# Mutating a minibinder against an SGNH hydrolase-type esterase

The target is an SGNH hydrolase-type esterase domain-containing protein.

Target sequence: RGSKHHSSVPIKTLNRFSPLSEAPTEKPDESALVISDSIVQNVKIETPATIVQCLPGARAPDILANLKVLANAKRKYSKIVIHASANDVRLRQSEITKNNIKEVCELASMMSDTVICSGPLPAYRGDEIHSRLSSLNGWMSKWCPQNNIGFIDNWTSFWGRPDLLKRDGLHPSWGGAALLSRNMAHSLRVCT

Starting binder: MSEEIIDAIFEVMEKYGRRFSRIDRRMDENGAPEEVIEELEAAMDSFMESAFNLIEIIEEADQ

Predicted starting complex, target first:
Amino acid sequence: RGSKHHSSVPIKTLNRFSPLSEAPTEKPDESALVISDSIVQNVKIETPATIVQCLPGARAPDILANLKVLANAKRKYSKIVIHASANDVRLRQSEITKNNIKEVCELASMMSDTVICSGPLPAYRGDEIHSRLSSLNGWMSKWCPQNNIGFIDNWTSFWGRPDLLKRDGLHPSWGGAALLSRNMAHSLRVCT
Amino acid sequence: MSEEIIDAIFEVMEKYGRRFSRIDRRMDENGAPEEVIEELEAAMDSFMESAFNLIEIIEEADQ
Repeated sequence: RGSKHHSSVPIKTLNRFSPLSEAPTEKPDESALVISDSIVQNVKIETPATIVQCLPGARAPDILANLKVLANAKRKYSKIVIHASANDVRLRQSEITKNNIKEVCELASMMSDTVICSGPLPAYRGDEIHSRLSSLNGWMSKWCPQNNIGFIDNWTSFWGRPDLLKRDGLHPSWGGAALLSRNMAHSLRVCT
Repeated sequence: MSEEIIDAIFEVMEKYGRRFSRIDRRMDENGAPEEVIEELEAAMDSFMESAFNLIEIIEEADQ
């Protein structure tokens, strides 16, 4: 329920996805989950049925905390997609970031048979941030397959196309949201 | 069959989304009235929502 999109309003602002299902054990494996910071705010995936949980400002520890709440509510998902973002590389703590992502994937694996990492987008926020995102993408592209974690390569499809990002050089534009939605939907259909 | 059509719709969304983002930027850089910029953005948001809804309809019909 926490996904953001441009439909007509009932109630859009309650910050985090909070209306927990009244009967969470009722549908353990039907929905996929996408969980990320604001990069996914305009992502929409209809098939398979997908909950997009957008946590503005989140880093991997924040995603972990949210997954713990869902796990304590006994939520299970057909597949879980975790998106790494620029927020995770803003601090110069690459080994801590890698360990945090591993911890998120470990918990997600207890809540789903299929866990996928969505790789970072190239940002146009300066060479240092770009280099850190490139390094993170490189690590994830190798670590994920070696550990039975799916990997979505967003780097190649977004590379060299700054108009797929908004003027902040960070968040997807209209075209970027379409491409990210397509990349995630494709992975959700083909990963087992 | 519907996967190819859905991919084509995504390609249209991506292509025209990029074009309208460039138009939006150029209008802002040239000092276009904020109301005109907002109207473009609302139209584009509506187009994106309609395209996602079309994808959903195609996927459901394939069920």

Nothing here is measured: all structures and effects on binding are computed predictions.

## 1. Methionine 48 to threonine

Met48, in the binder's second helix, rests against the target's Trp174. Threonine is predicted to weaken binding sharply, and the mutant has no reliable pose. Its short, branched side chain probably cannot reach across the indole ring as methionine does.

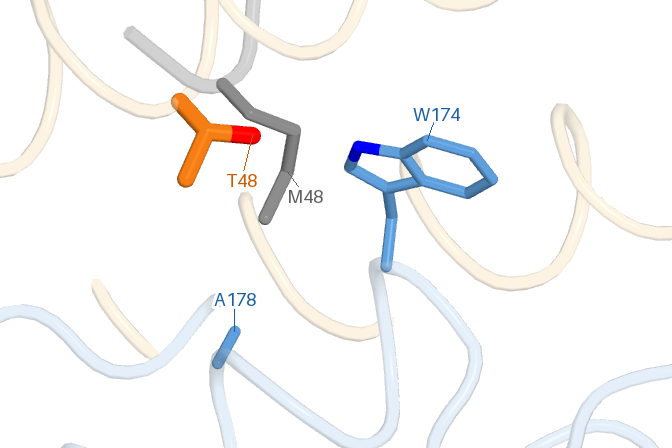
Methionine 48 to threonine near Trp174 and Ala178, with the old side chain gray, the new one orange and target residues blue. In every panel, a dashed line is a polar contact in that particular model; a bond that most other predictions lack is treated as absent in the text.

## 2. Phenylalanine 10 to tyrosine, arginine 25 to tryptophan

In the first helix, Phe10 lies against the target's Ser181 and Arg182, while Arg25 sits beside the target's like-charged Arg167. The pair is expected to help, and this mutant becomes the parent sequence.

Tyr10 keeps the same partners. Trp25 contacts the target's Asp163 and Arg167, and its backbone hydrogen-bonds to the latter. Replacing a repulsive charge with an aromatic face plausibly suits that arginine, although neither mutation is tested alone.

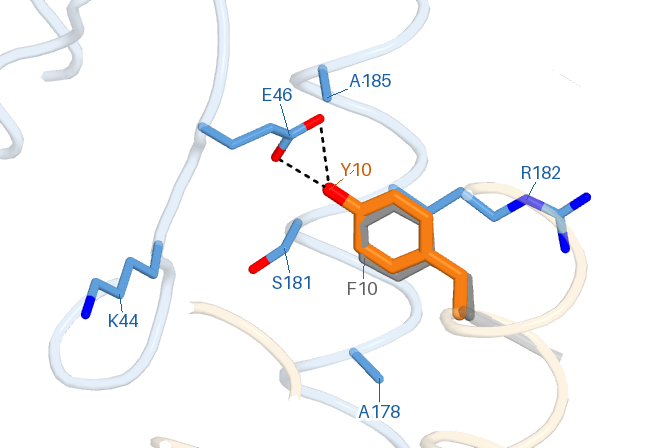
Phenylalanine 10 to tyrosine, with target residues including Ser181 and Arg182.

## 3. Glutamate 11 to isoleucine, phenylalanine 52 to methionine

The binder's Glu11 forms a salt bridge with the target's Arg182; Phe52, in the second helix, leans on the target's Lys44 and Ser181. Predicted binding is far weaker, with no dependable placement of the binder. Losing either the charge pair or the rigid ring could be responsible.

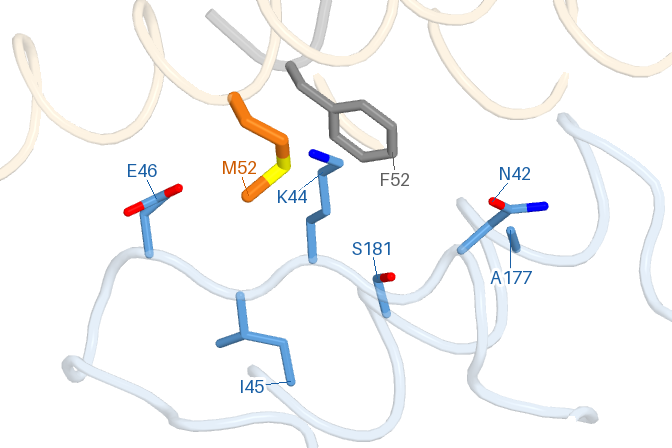
Phenylalanine 52 to methionine near the target's Lys44 and Ser181.

## 4. Glutamate 14 to isoleucine

Glu14, in the first helix, pairs with the target's Arg161 and touches its Leu164 and Leu179. The mutant ranks higher and is carried forward.

Ile14 settles against the target's Ala178 and Leu179. This nonpolar patch seems to prefer hydrocarbon to a carboxylate, enough to outweigh losing both the Arg161 salt bridge and another between the binder's Asp7 and the target's Arg182.

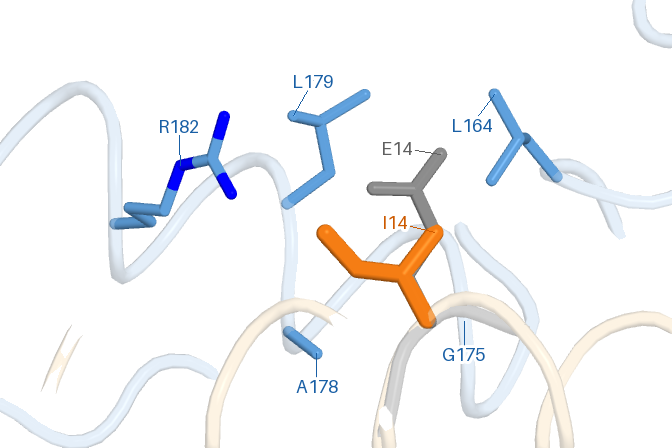
Glutamate 14 to isoleucine near the target's Ala178 and Leu179, with the old binder laid onto the new pose.

## 5. Tyrosine 10 to glutamine, glutamate 60 to lysine

Tyr10 spans the target's Ser181 and Arg182, whereas Glu60, near the binder's end, has no lasting partner. Together the mutations are expected to hurt badly.

Gln10 retains only Arg182, and Lys60 finds no steady contact. The missing ring is the likelier cause, though the charge reversal may contribute.

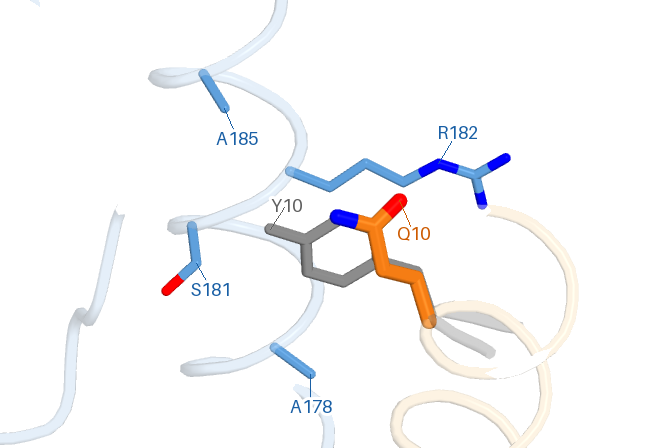
Tyrosine 10 to glutamine beside the target's Ser181 and Arg182.

## 6. Serine 21 to glutamine, methionine 44 to glycine

Ser21, in the first helix, only grazes the target's Asp163, Ser173 and Trp174; Met44, in the second, lies on that same tryptophan. Predicted binding hardly changes, and the parent sequence stays.

Gln21 makes fuller contact with those residues, while Gly44 nearly loses Trp174. A gain and a loss may be cancelling.

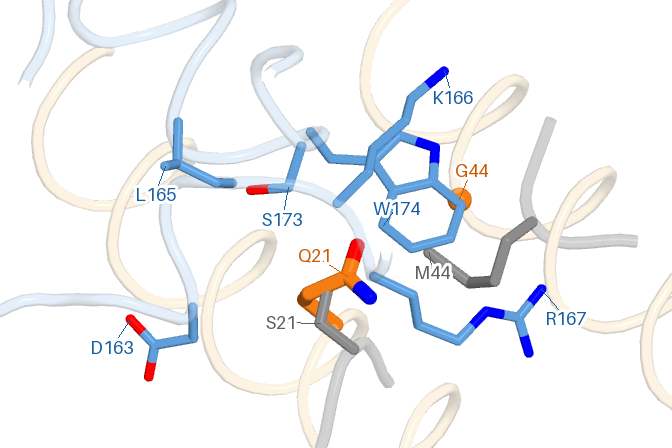
Serine 21 to glutamine and methionine 44 to glycine, around the target's Asp163, Ser173 and Trp174.

## 7. Glutamate 49 to aspartate, phenylalanine 52 to leucine

The binder's Glu49 brushes the target's Lys44, which Phe52 contacts along with Ser181. This mutant ranks much lower.

Asp49 gains a salt bridge with Lys44, but Leu52 loses Ser181, and the binder's Phe20 leaves the target's Trp174. Both replacements of Phe52 accompany large predicted losses, suggesting that its ring matters, though neither occurs alone.

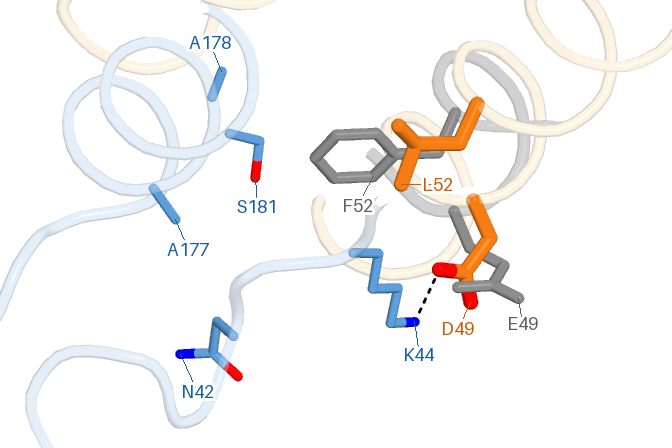
Glutamate 49 to aspartate and phenylalanine 52 to leucine, near the target's Lys44 and Ser181.

## 8. Glutamate 56 to valine, glutamine 63 to arginine

Glu56, in the second helix, lies against the target's similarly charged Glu46; the binder's terminal Gln63 has no regular partner. The pair is predicted to be harmless but no improvement, and is not kept.

Val56 still touches Glu46, now without repulsion, and Arg63 stays free. Any benefit may be offset as the binder's Phe52 trades the target's Ser181 for Ile45.

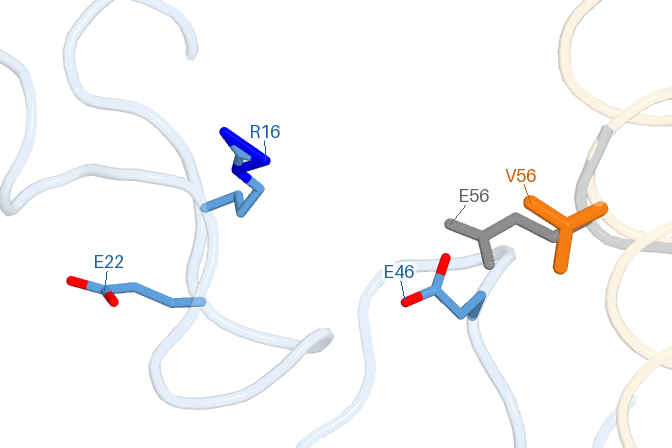
Glutamate 56 to valine near the target's Glu46.

## 9. Glutamine 63 to tryptophan

Gln63 ends the binder and makes no sustained target contact. With tryptophan there, the design ranks about level, so glutamine remains. The ring finds no partner either, presumably being too far from the target.

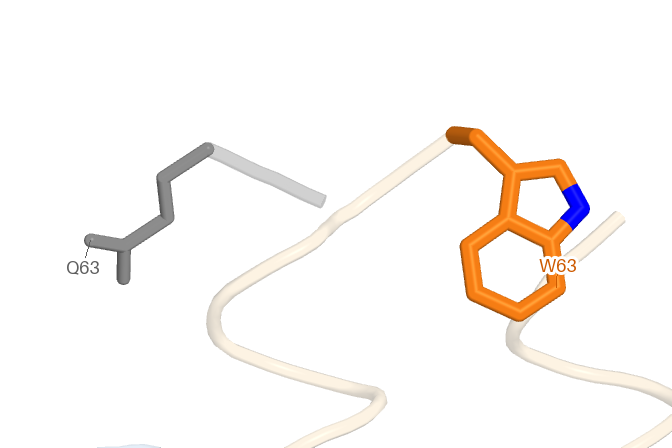
Glutamine 63 to tryptophan, with the old binder laid onto the new pose and no target residue close enough to draw.

## 10. Tyrosine 10 to glutamate, glutamate 59 to asparagine

Tyr10 covers the target's Ser181 and Arg182. Glu59, late in the second helix, hydrogen-bonds to the target's Thr47 and pairs with its Arg189. The mutations are predicted to weaken binding.

Glu10 touches Arg182 without forming a salt bridge and loses Ser181. Asn59 keeps Thr47 but loses Arg189. Either loss could explain the decline.

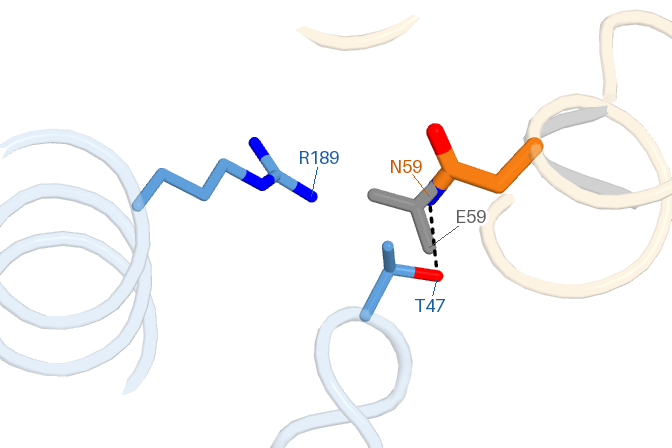
Glutamate 59 to asparagine near the target's Thr47 and Arg189, with the old binder laid onto the new pose.

## 11. Arginine 22 to glutamate

Arg22, in the first helix, makes a salt bridge with the target's Asp163. Reversing its charge is predicted to be very harmful. Glu22 holds no steady contact, probably because attraction to the aspartate has become repulsion.

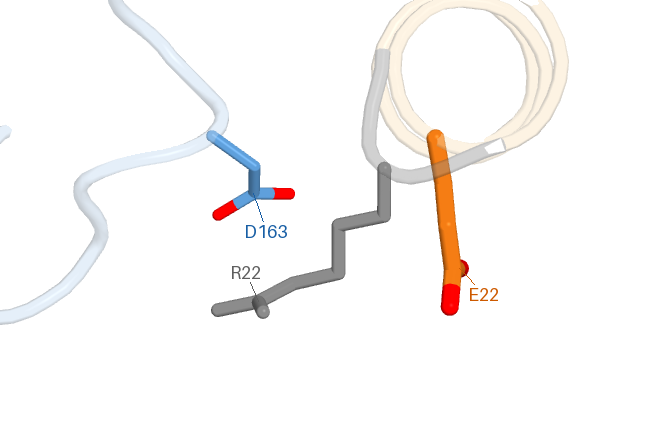
Arginine 22 to glutamate near the target's Asp163.

## 12. Serine 21 to glutamine, isoleucine 37 to phenylalanine

Ser21 skims the target's Asp163, Ser173 and Trp174, while Ile37, in the second helix, has no stable target contact. Predicted binding is stronger, making this the new parent sequence.

Gln21 fits against the target's Asp163, Leu165 and Ser173; Phe37 just reaches its Arg167. The binder's Leu40 also gains contact with Trp174. Glutamine may fill space that serine leaves empty, this time with the binder's Met44 intact, but Phe37 could share the credit.

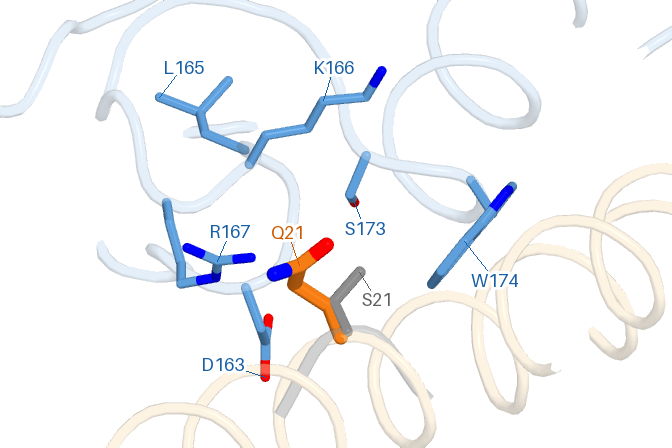
Serine 21 to glutamine near the target's Asp163, Leu165 and Ser173, with the old binder laid onto the new pose.

## 13. Isoleucine 14 to leucine, methionine 44 to asparagine

The binder's Ile14 sits on the target's Ala178 and Leu179, and Met44 on its Trp174. The combination is expected to hurt.

Leu14 shifts to the target's Gly175, suggesting that side-chain shape matters as well as hydrophobicity. Asn44 still touches Trp174, but offers it less nonpolar surface. The two effects cannot be separated.

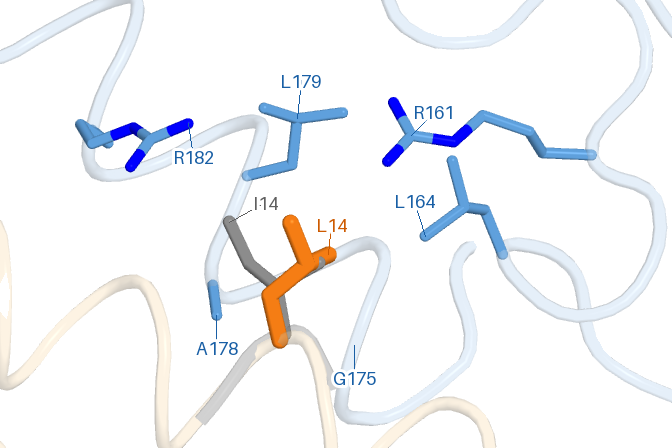
Isoleucine 14 to leucine among the target's Gly175, Ala178 and Leu179.

## 14. Methionine 48 to glutamine, glutamate 59 to tyrosine

The binder's Met48 contacts the target's Trp174 and Ala178, and Glu59 hydrogen-bonds to its Thr47. The ranking is essentially unchanged, and the parent sequence is retained.

Gln48 stays against Trp174 and hydrogen-bonds to its backbone; Tyr59 lies on the target's Glu46 and Thr47. Unlike threonine, glutamine has roughly methionine's reach, which may explain its tolerance, although Tyr59 could mask a cost.

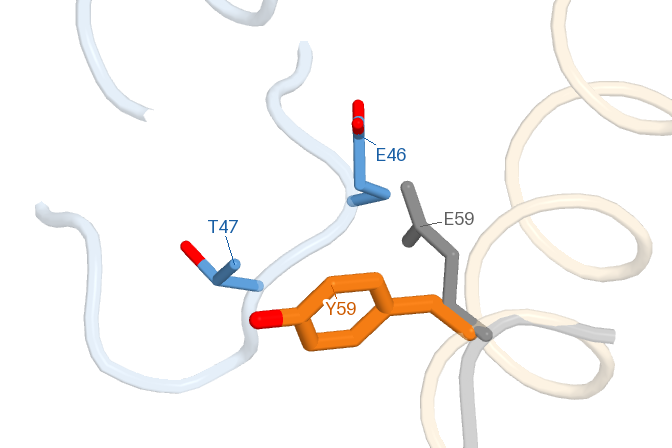
Glutamate 59 to tyrosine beside the target's Glu46 and Thr47.

## 15. Glycine 17 to glutamate, aspartate 24 to phenylalanine

In the first helix, Gly17 lightly touches the target's Trp174 and Gly175, and Asp24 forms a salt bridge with its Arg167. The mutant ranks far lower.

The binder adopts a different pose, with Glu17 hydrogen-bonding to the target's Ser38, Gly57 and Asn87 near the like-charged Asp37, and Phe24 against its Arg90. The original site may lack room for glutamate, and phenylalanine cannot preserve the salt bridge.

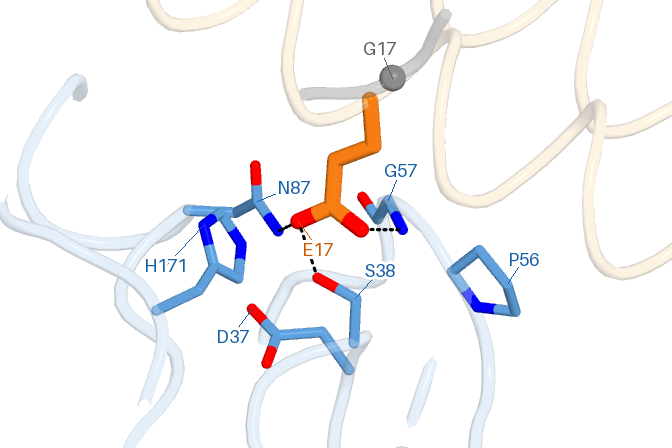
Glycine 17 to glutamate near the target's Asp37, Ser38, Gly57 and Asn87, with the old binder laid onto the new pose.

## 16. Tyrosine 10 to isoleucine, glutamine 21 to glycine

Tyr10 meets the target's Ser181 and Arg182, and Gln21 its Asp163, Leu165 and Ser173. With both replaced, predicted binding is weaker.

Ile10 loses Ser181, as glutamine and glutamate do, and Gly21 makes only glancing contact. New hydrogen bonds from the binder's Asp24 and Trp25 to the target's backbone apparently cannot repay the lost packing.

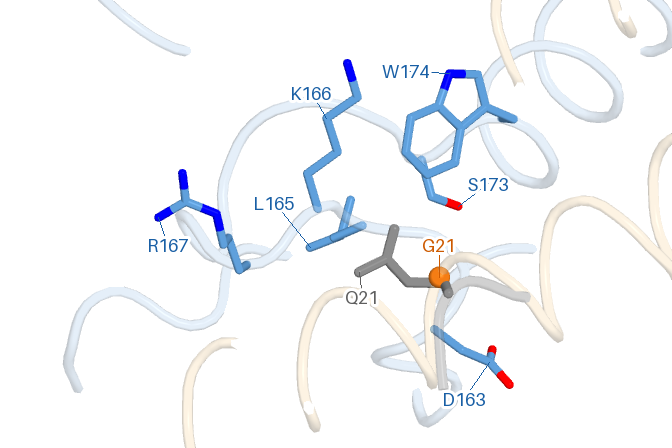
Glutamine 21 to glycine near the target's Asp163, Leu165 and Ser173.

## The resulting binder

The best design is mutant 12, which carries Tyr10, Ile14, Gln21, Trp25 and Phe37. It ranks far above the start and has a confidently predicted interface.

Final sequence: MSEEIIDAIYEVMIKYGRRFQRIDWRMDENGAPEEVFEELEAAMDSFMESAFNLIEIIEEADQ

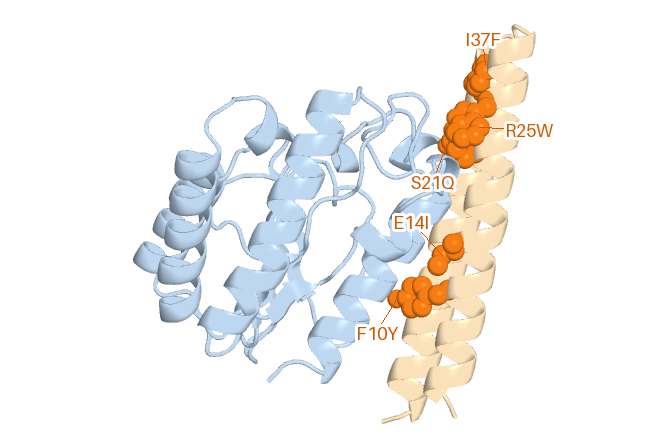
The final complex, with the target pale blue, the binder pale orange and side chains that differ from the start as orange spheres.

## What the target favors

The predictions favor nonpolar cover for the target's Trp174, Ala178 and Leu179: isoleucine at binder position 14, a long side chain at 48, and support from Met13, Phe20, Leu40 and Met44. They also favor aromatic rings at 10 and 52, against the target's Ser181, although that evidence comes from paired mutations.

Along the target's stretch from Asp163 to Arg167, the preferred binder offers Arg18 and Arg22 to the aspartate, Asp24, Trp25 and Asp28 to the arginine, and Gln21 between them. Of these, only Arg22 is tested alone.

The predictions argue against an acid at 14 or 22, threonine at 48 and, less certainly, lost rings at 10 or 52 and a large side chain at 17. The binder's last residue appears to matter little.